Researcher: How can a small protein grip a surface where hydrophobic side chains and strand backbone lie among charges of both signs? The target is a histidine kinase, possibly a single domain, from a gammaproteobacterium.

Target: MRYVSDILEEKSEELVWIGPLESVFDALKLMNEKDVGAVLVQIEDYLVGILSERDYMRKVILDAHASKQTKVSEVMTRDVITVSRDDTIVHCIALTKKHRVRHLPVVEAGKTIGMISLRDLFLDAIHERLGDIPEDA

Starting binder, 71 residues: QDWGDVPVDPSASPAQREQALAEYRRRGYDIDDVEEVIFSPTMRPDDPAPPVMFFFLKDGSRVRVDLDREQ

Co-folded model of the target and the binder:
């Protein structure tokens, strides 16, 4: 049985987050600098949203001259779908399908401790399958 | 109830908005000083942190109001 905590330990990544009143342009710079497809939106330790490169950046890119004047809070997803350390990877996959999201923040005791992407889930599933394949095949 | 021109976080319920504004004013703050209001819900049912309303003021300061969990 594989859990969210298993992936978080293997990733060993720092949180990538931005404040809600910062610009979308700065959020995009942060995504590019950290090579991530989404950033958490936080105030102190409180998760208030998520901003993904895919869904919101494309709308802001179509209005490209506005990204420096557009606050993260104006375009972020506020109804964030979250998971805990004790959730199974299967449960996470089901959530990404049900809610059509590619990123799941991990929250424990009111604090964001990480983020699981669809890429992380997919690679974990492939690793489990490759572990069952005989080496002499 | 009277938020003026302040954008109110749509994820907060009407009761949560009312509680937050009442407490903000009870502390002696003025809604005219507010630039934006951002809500942080209780993300999980057993989360020990309460829901929070953050008032961002035009002068760059911030006021935090903790809300009732059933609100």
């Amino acid at each position: 049985m594989r859990y969210v905590s298993d992936i978080l330990e293997e990733k060993s990544e720092e949180l990538v987050w931005i404040g809600p009143l910062e610009s979308v342009f700065d959020a995009l710079k942060l995504m590019n600098e950290k090579d991530v497809g989404a950033v958490l939106v936080q105030i102190e330790d409180y998760l208030v949203g998520i901003l993904s490169e895919r869904d919101y950046m494309r709308k802001v890119i179509l209005d490209a001259h506005a990204s420096k004047q557009t606050k993260v809070s104006e375009v972020m997803t506020r109804d964030v779908i979250t998971v805990s350390r004790d959730d199974t990877i299967v449960h996470c996959i089901a959530l990404t399908k049900k809610h059509r999201v590619r990123h799941l923040p991990v929250v424990e005791a009111g604090k964001t401790i990480g983020m699981i992407s669809l890429r992380d889930l997919f690679l974990d599933a492939i690793h489990e399958r490759l572990g069952d394949i005989p080496e002499d095949a | 109830q009277d938020w003026g021109d302040v954008p109110v976080d749509p994820s907060a319920s009407p009761a949560q908005r009312e509680q937050a504004l009442a407490e903000y004013r009870r502390r002696g703050y003025d809604i005219d000083d507010v630039e934006e209001v951002i809500f942080s819900p209780t993300m999980r049912p057993d989360d020990p942190a309460p829901p929070v309303m953050f008032f961002f003021l035009k002068d760059g300061s911030r006021v935090r109001v903790d809300l009732d969990r059933e609100q």

Modeller: It must cover the greasy patches while giving buried polar groups partners. All structures and outcomes here are computed, not measured.

Researcher: Would you expect D9M with R62V to help this binder engage the target?

Modeller: No, they should hinder engagement severely. Binder Asp9 forms a salt bridge with target Arg78, and binder Arg62 with target Glu44. The mutant lacks both charges and has no reliable pose, though either substitution could be responsible.

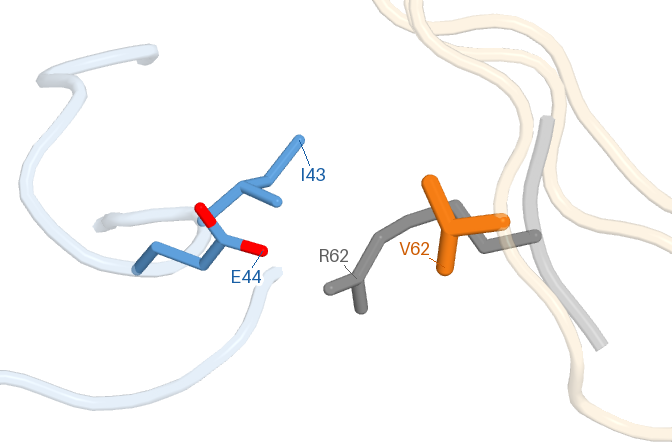
R62V near target Ile43 and Glu44, with the old side chain gray, the new one orange and target residues blue. These views use one predicted model apiece and draw its polar contacts as dashes; only those that persist from model to model count as bonds in the text.

Researcher: Does P7N leave binding intact?

Modeller: Yes, predicted binding is essentially untouched. Neither side chain makes lasting target contact from this loop, and we keep the starting design.

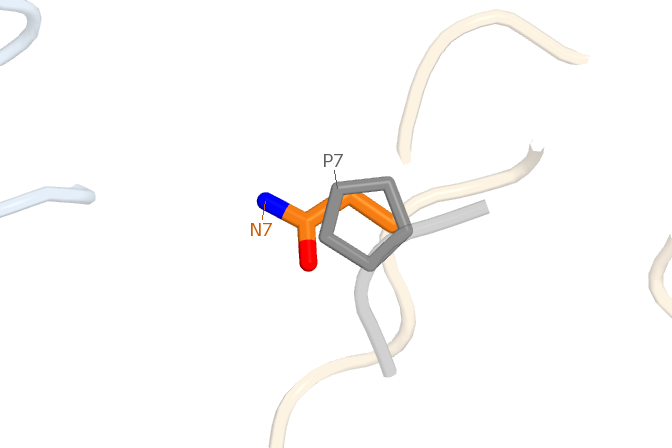
P7N, with no target residue close enough to draw.

Researcher: Does M43F gain or lose affinity?

Modeller: It gains predicted affinity and becomes the working design. In this binder loop, methionine touches only target Leu47, whereas phenylalanine also reaches Val80 and Thr82, suggesting that a broad ring covers the patch better. Binder Arg44 also trades its salt bridge with target Asp87 for a hydrogen bond to the Val107 backbone.

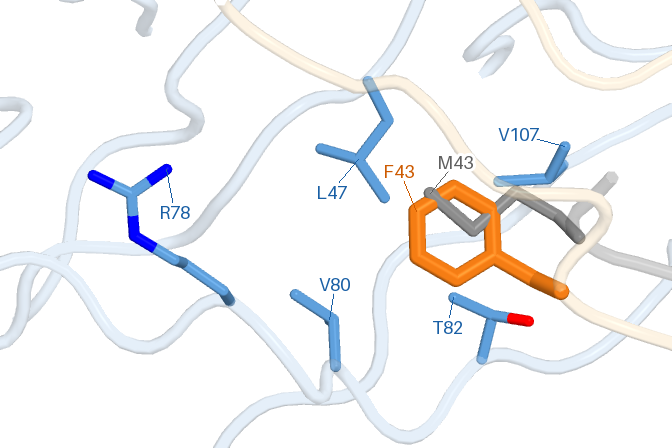
M43F beside target Leu47, Val80 and Thr82.

Researcher: Should S40Y with R44F help engagement?

Modeller: No, they should hinder it greatly, leaving no dependable pose. Binder Ser40, on the first strand, hydrogen-bonds to the backbone of target Leu47, as Arg44 does to that of Val107. Bulky rings may suit these polar contacts poorly, but their effects cannot be separated.

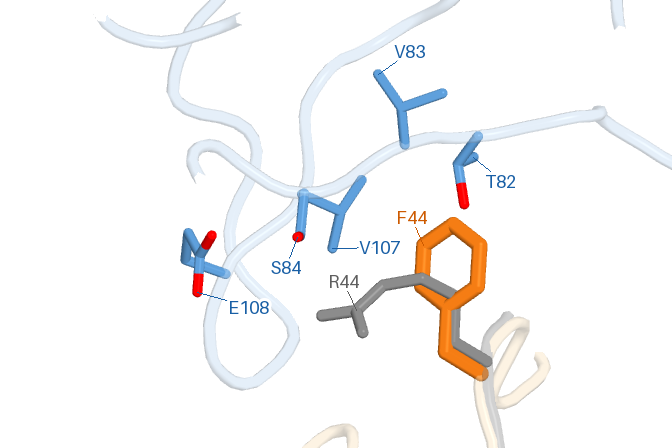
R44F laid onto the earlier design's pose, near target Val83, Ser84 and Val107.

Researcher: Is binding intact after R44M with F56Y?

Modeller: No, the pair is predicted to impair it. Methionine still lies against target Val83 and Ser84 and adds Thr82, but loses the hydrogen bond to Val107. On the binder's second strand, Tyr56 keeps phenylalanine's contact with target Leu21 but not Ile43. Either loss could matter.

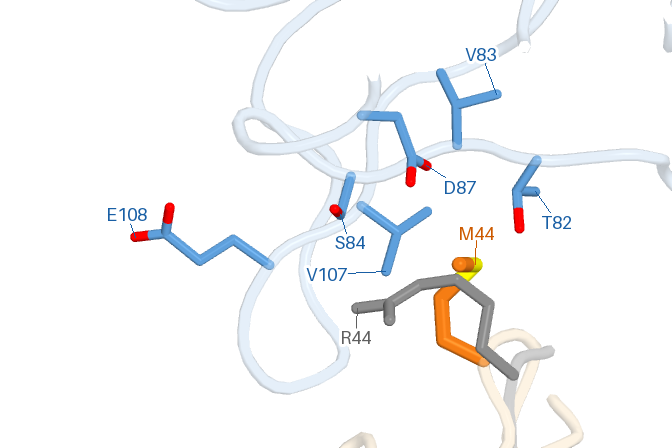
R44M near target Thr82, Val83, Ser84 and Val107.

Researcher: Explain whether E36Q gains or loses affinity against the working design.

Modeller: Neither; computed affinity is conserved, and we keep glutamate. Glutamine still touches target Leu21 but gives up the salt bridge to Lys71 and the hydrogen bond to Ser73. Those first-strand links seem dispensable, perhaps because water competes for them.

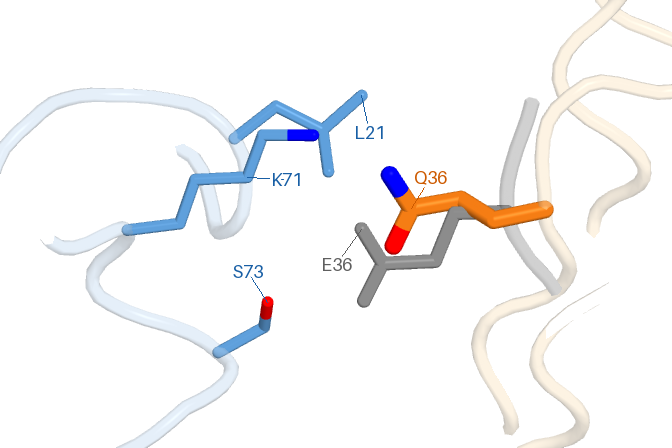
E36Q near target Leu21, Lys71 and Ser73.

Researcher: Would you expect E35F with V52A to help?

Modeller: No, they should hinder engagement. Binder position 35 exchanges a salt bridge with target Lys71 for packing against Leu21, while alanine on the second strand loses valine's contact with target Tyr46. The new packing apparently cannot offset the combined losses.

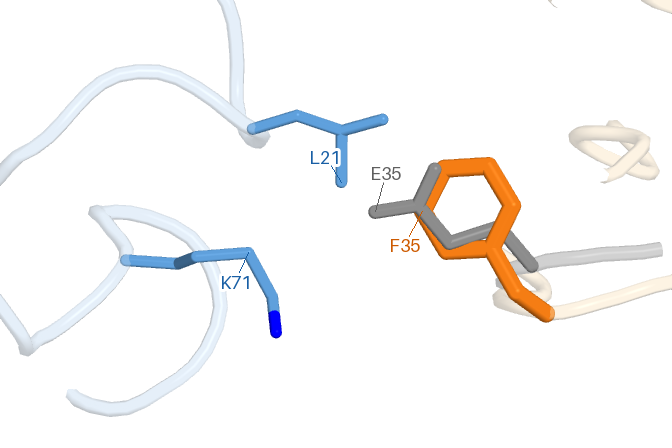
E35F near target Leu21 and Lys71.

Researcher: Does I38W leave binding intact?

Modeller: No, modelled binding weakens. On the first strand, isoleucine nestles against target Pro20, Ile43 and Val48. Tryptophan loses Val48 and spreads to Leu21, Ser73, Met76 and Arg78, while binder Glu36 loses its polar links. The large ring probably displaces its neighbours, so touching more need not mean fitting better.

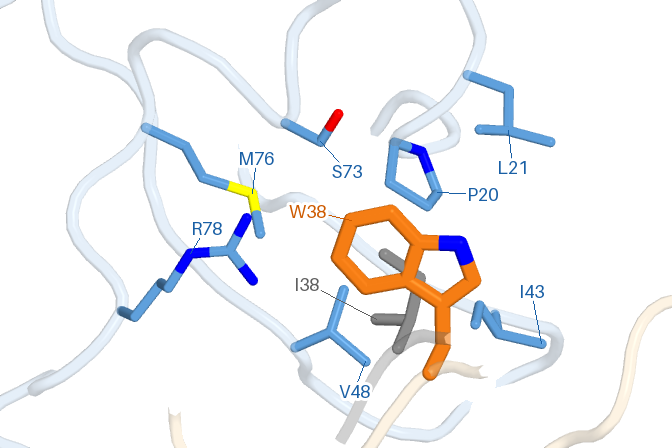
I38W among target Pro20, Ile43, Val48 and Met76.

Researcher: Does F54L gain or lose affinity?

Modeller: It loses a great deal of predicted affinity, and no convincing pose remains. From the second strand, binder Phe54 rests on target Ile43 and Tyr46. Leucine is also hydrophobic, so the ring's size and flat face are probably what count.

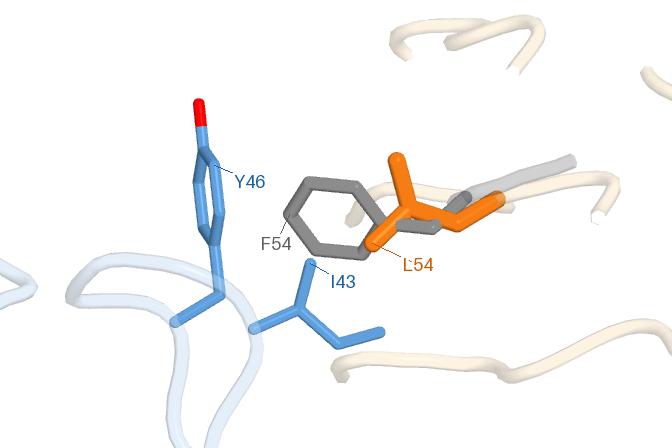
F54L beside target Ile43 and Tyr46.

Researcher: Should D47Y help the binder engage?

Modeller: No, it should hinder engagement. This loop aspartate touches target Ala109 and hydrogen-bonds to the Gly110 backbone. Tyrosine lies against Glu108 and Ala109 without that bond, and binder Arg44 switches from target Val107 back to Asp87. The short polar side chain seems to position the loop better.

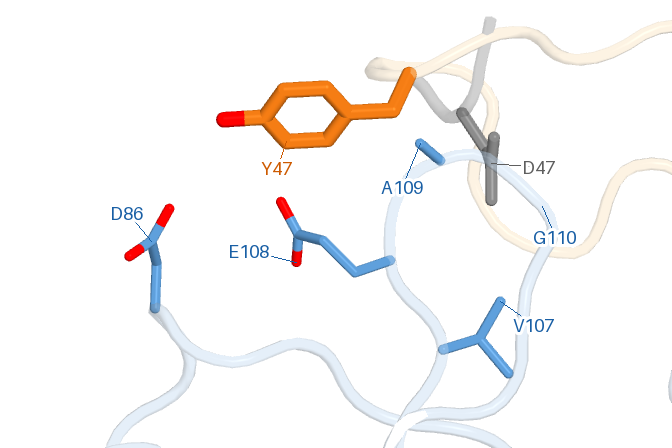
D47Y near target Glu108, Ala109 and Gly110.

Researcher: Does I38M preserve binding?

Modeller: Yes, predicted binding is essentially unchanged, and isoleucine stays. Methionine keeps target Pro20 and Ile43, exchanging Val48 for Ser73. A slim, flexible chain seems to fit where tryptophan struggles.

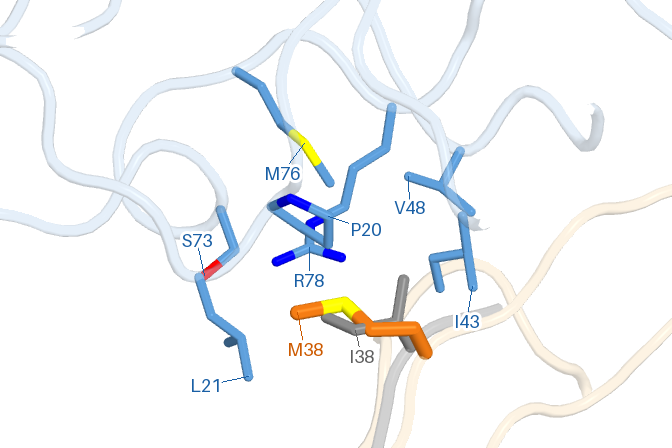
I38M among target Pro20, Ile43, Val48 and Ser73.

Researcher: Explain whether S11G with E36D gains or loses affinity.

Modeller: It gains predicted affinity, and both substitutions enter the working design. Binder loop position 11 only grazes target Arg78, before and after. The shorter Asp36 retains target Leu21 and the Lys71 salt bridge but drops the bond to Ser73. These contacts do not explain the gain or show which substitution supplies it.

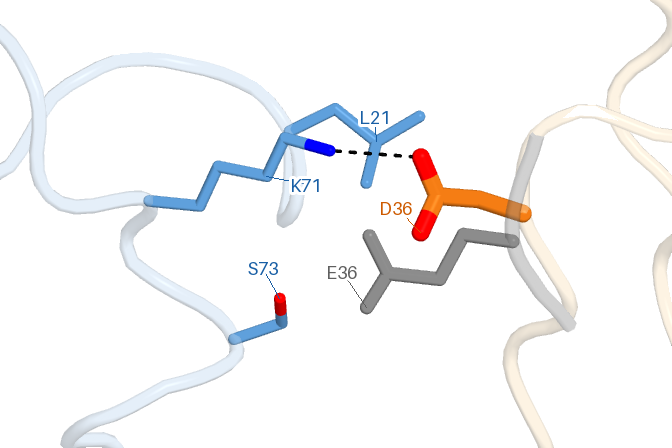
E36D near target Leu21, Lys71 and Ser73.

Researcher: Would you expect P10Q with P48L to help?

Modeller: No, they should hinder engagement. In the working design, these loop prolines rest on target Arg78 and Ala109 respectively, and neither replacement holds a contact. Removing proline may also loosen either loop.

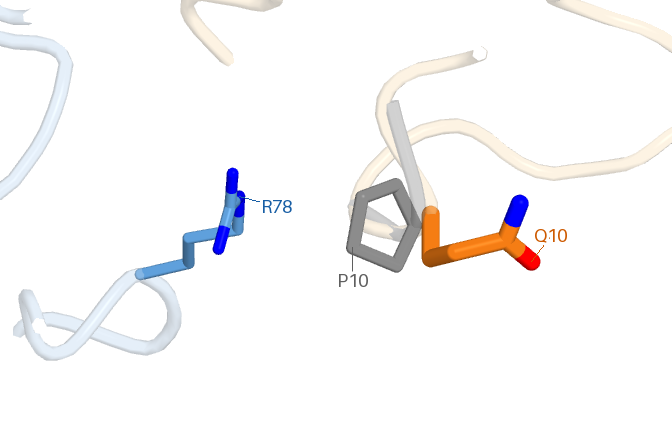
P10Q near target Arg78.

Researcher: Does F43N leave binding intact?

Modeller: No, it is predicted to impair binding badly. Small, polar asparagine keeps only target Thr82, abandoning Leu47 and Val80. Binder Arg44 also loses its hydrogen bonds to the target backbone at Val83 and Val107, suggesting that the ring both covers the patch and steadies its neighbour.

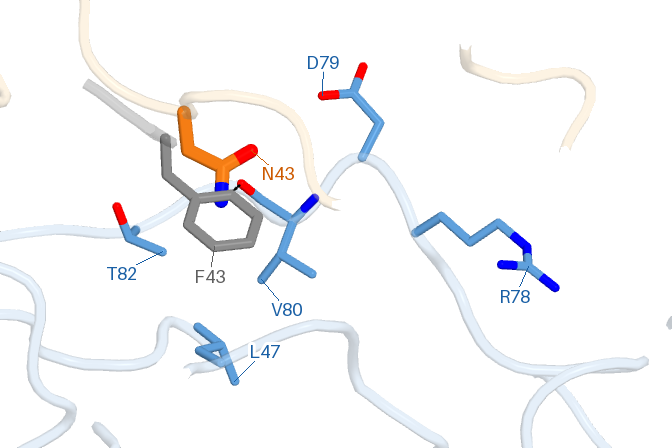
F43N near target Leu47, Val80 and Thr82.

Researcher: On the present working design, does P7N gain or lose affinity?

Modeller: It gains predicted affinity and is carried forward. Asparagine brushes target Lys71, where proline has no lasting contact, but that is little explanation. Since it was neutral earlier, the benefit may depend on the intervening substitutions or reflect variation between predictions.

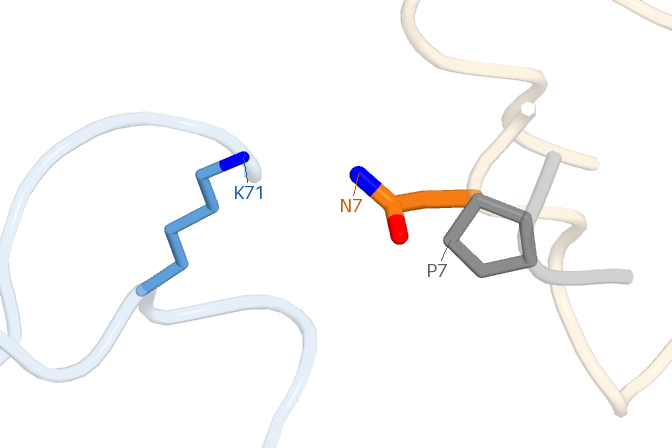
P7N near target Lys71.

Researcher: Should R44E help engagement?

Modeller: No, it should hinder it severely. Arginine hydrogen-bonds to the target backbone at Val83 and Val107. Glutamate keeps a bond to Val83 and adds one to Thr82, but loses Val107 and brings negative charge near target Asp87. Repulsion and the lost bond probably both contribute.

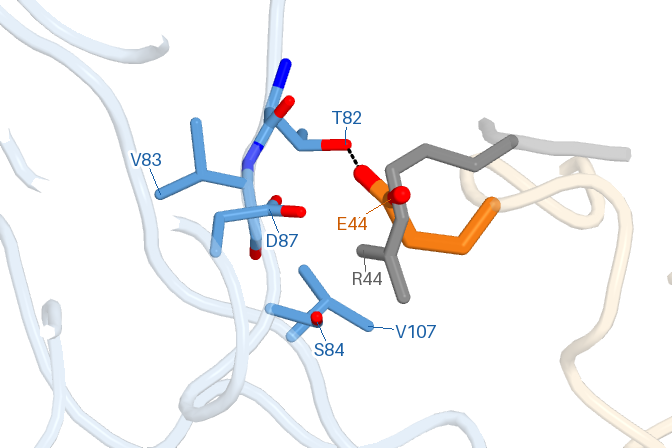
R44E near target Thr82, Val83, Asp87 and Val107.

Researcher: Which design comes out best overall?

Modeller: The one carrying P7N, S11G, E36D and M43F, which has a confidently modelled interface and is predicted to bind far better than the start.

Final binder: QDWGDVNVDPGASPAQREQALAEYRRRGYDIDDVEDVIFSPTFRPDDPAPPVMFFFLKDGSRVRVDLDREQ

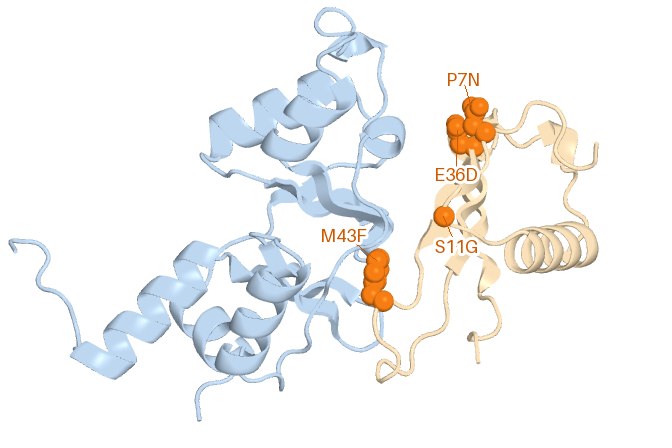
The final complex, with the target pale blue, the binder pale orange and side chains that differ from the start as orange spheres.

Researcher: What does this target want from a binder?

Modeller: The predictions favor phenylalanine at binder position 43, against target Leu47, Val80 and Thr82, and at 54, against Ile43 and Tyr46. Binder position 38 suits a medium hydrophobic side chain, isoleucine or methionine. Binder Arg44 and Asp47 supply hydrogen bonds to the target backbone, while position 36 tolerates losing its charge.

On weaker evidence, from paired substitutions, they favor keeping the binder's Ser40, Val52, Phe56, the prolines at 10 and 48, and the charged Asp9, Glu35 and Arg62. They disfavor replacing the rings at 43 and 54 with smaller side chains, putting bulky rings at 38 or 47, and placing negative charge at 44, close to target Asp87.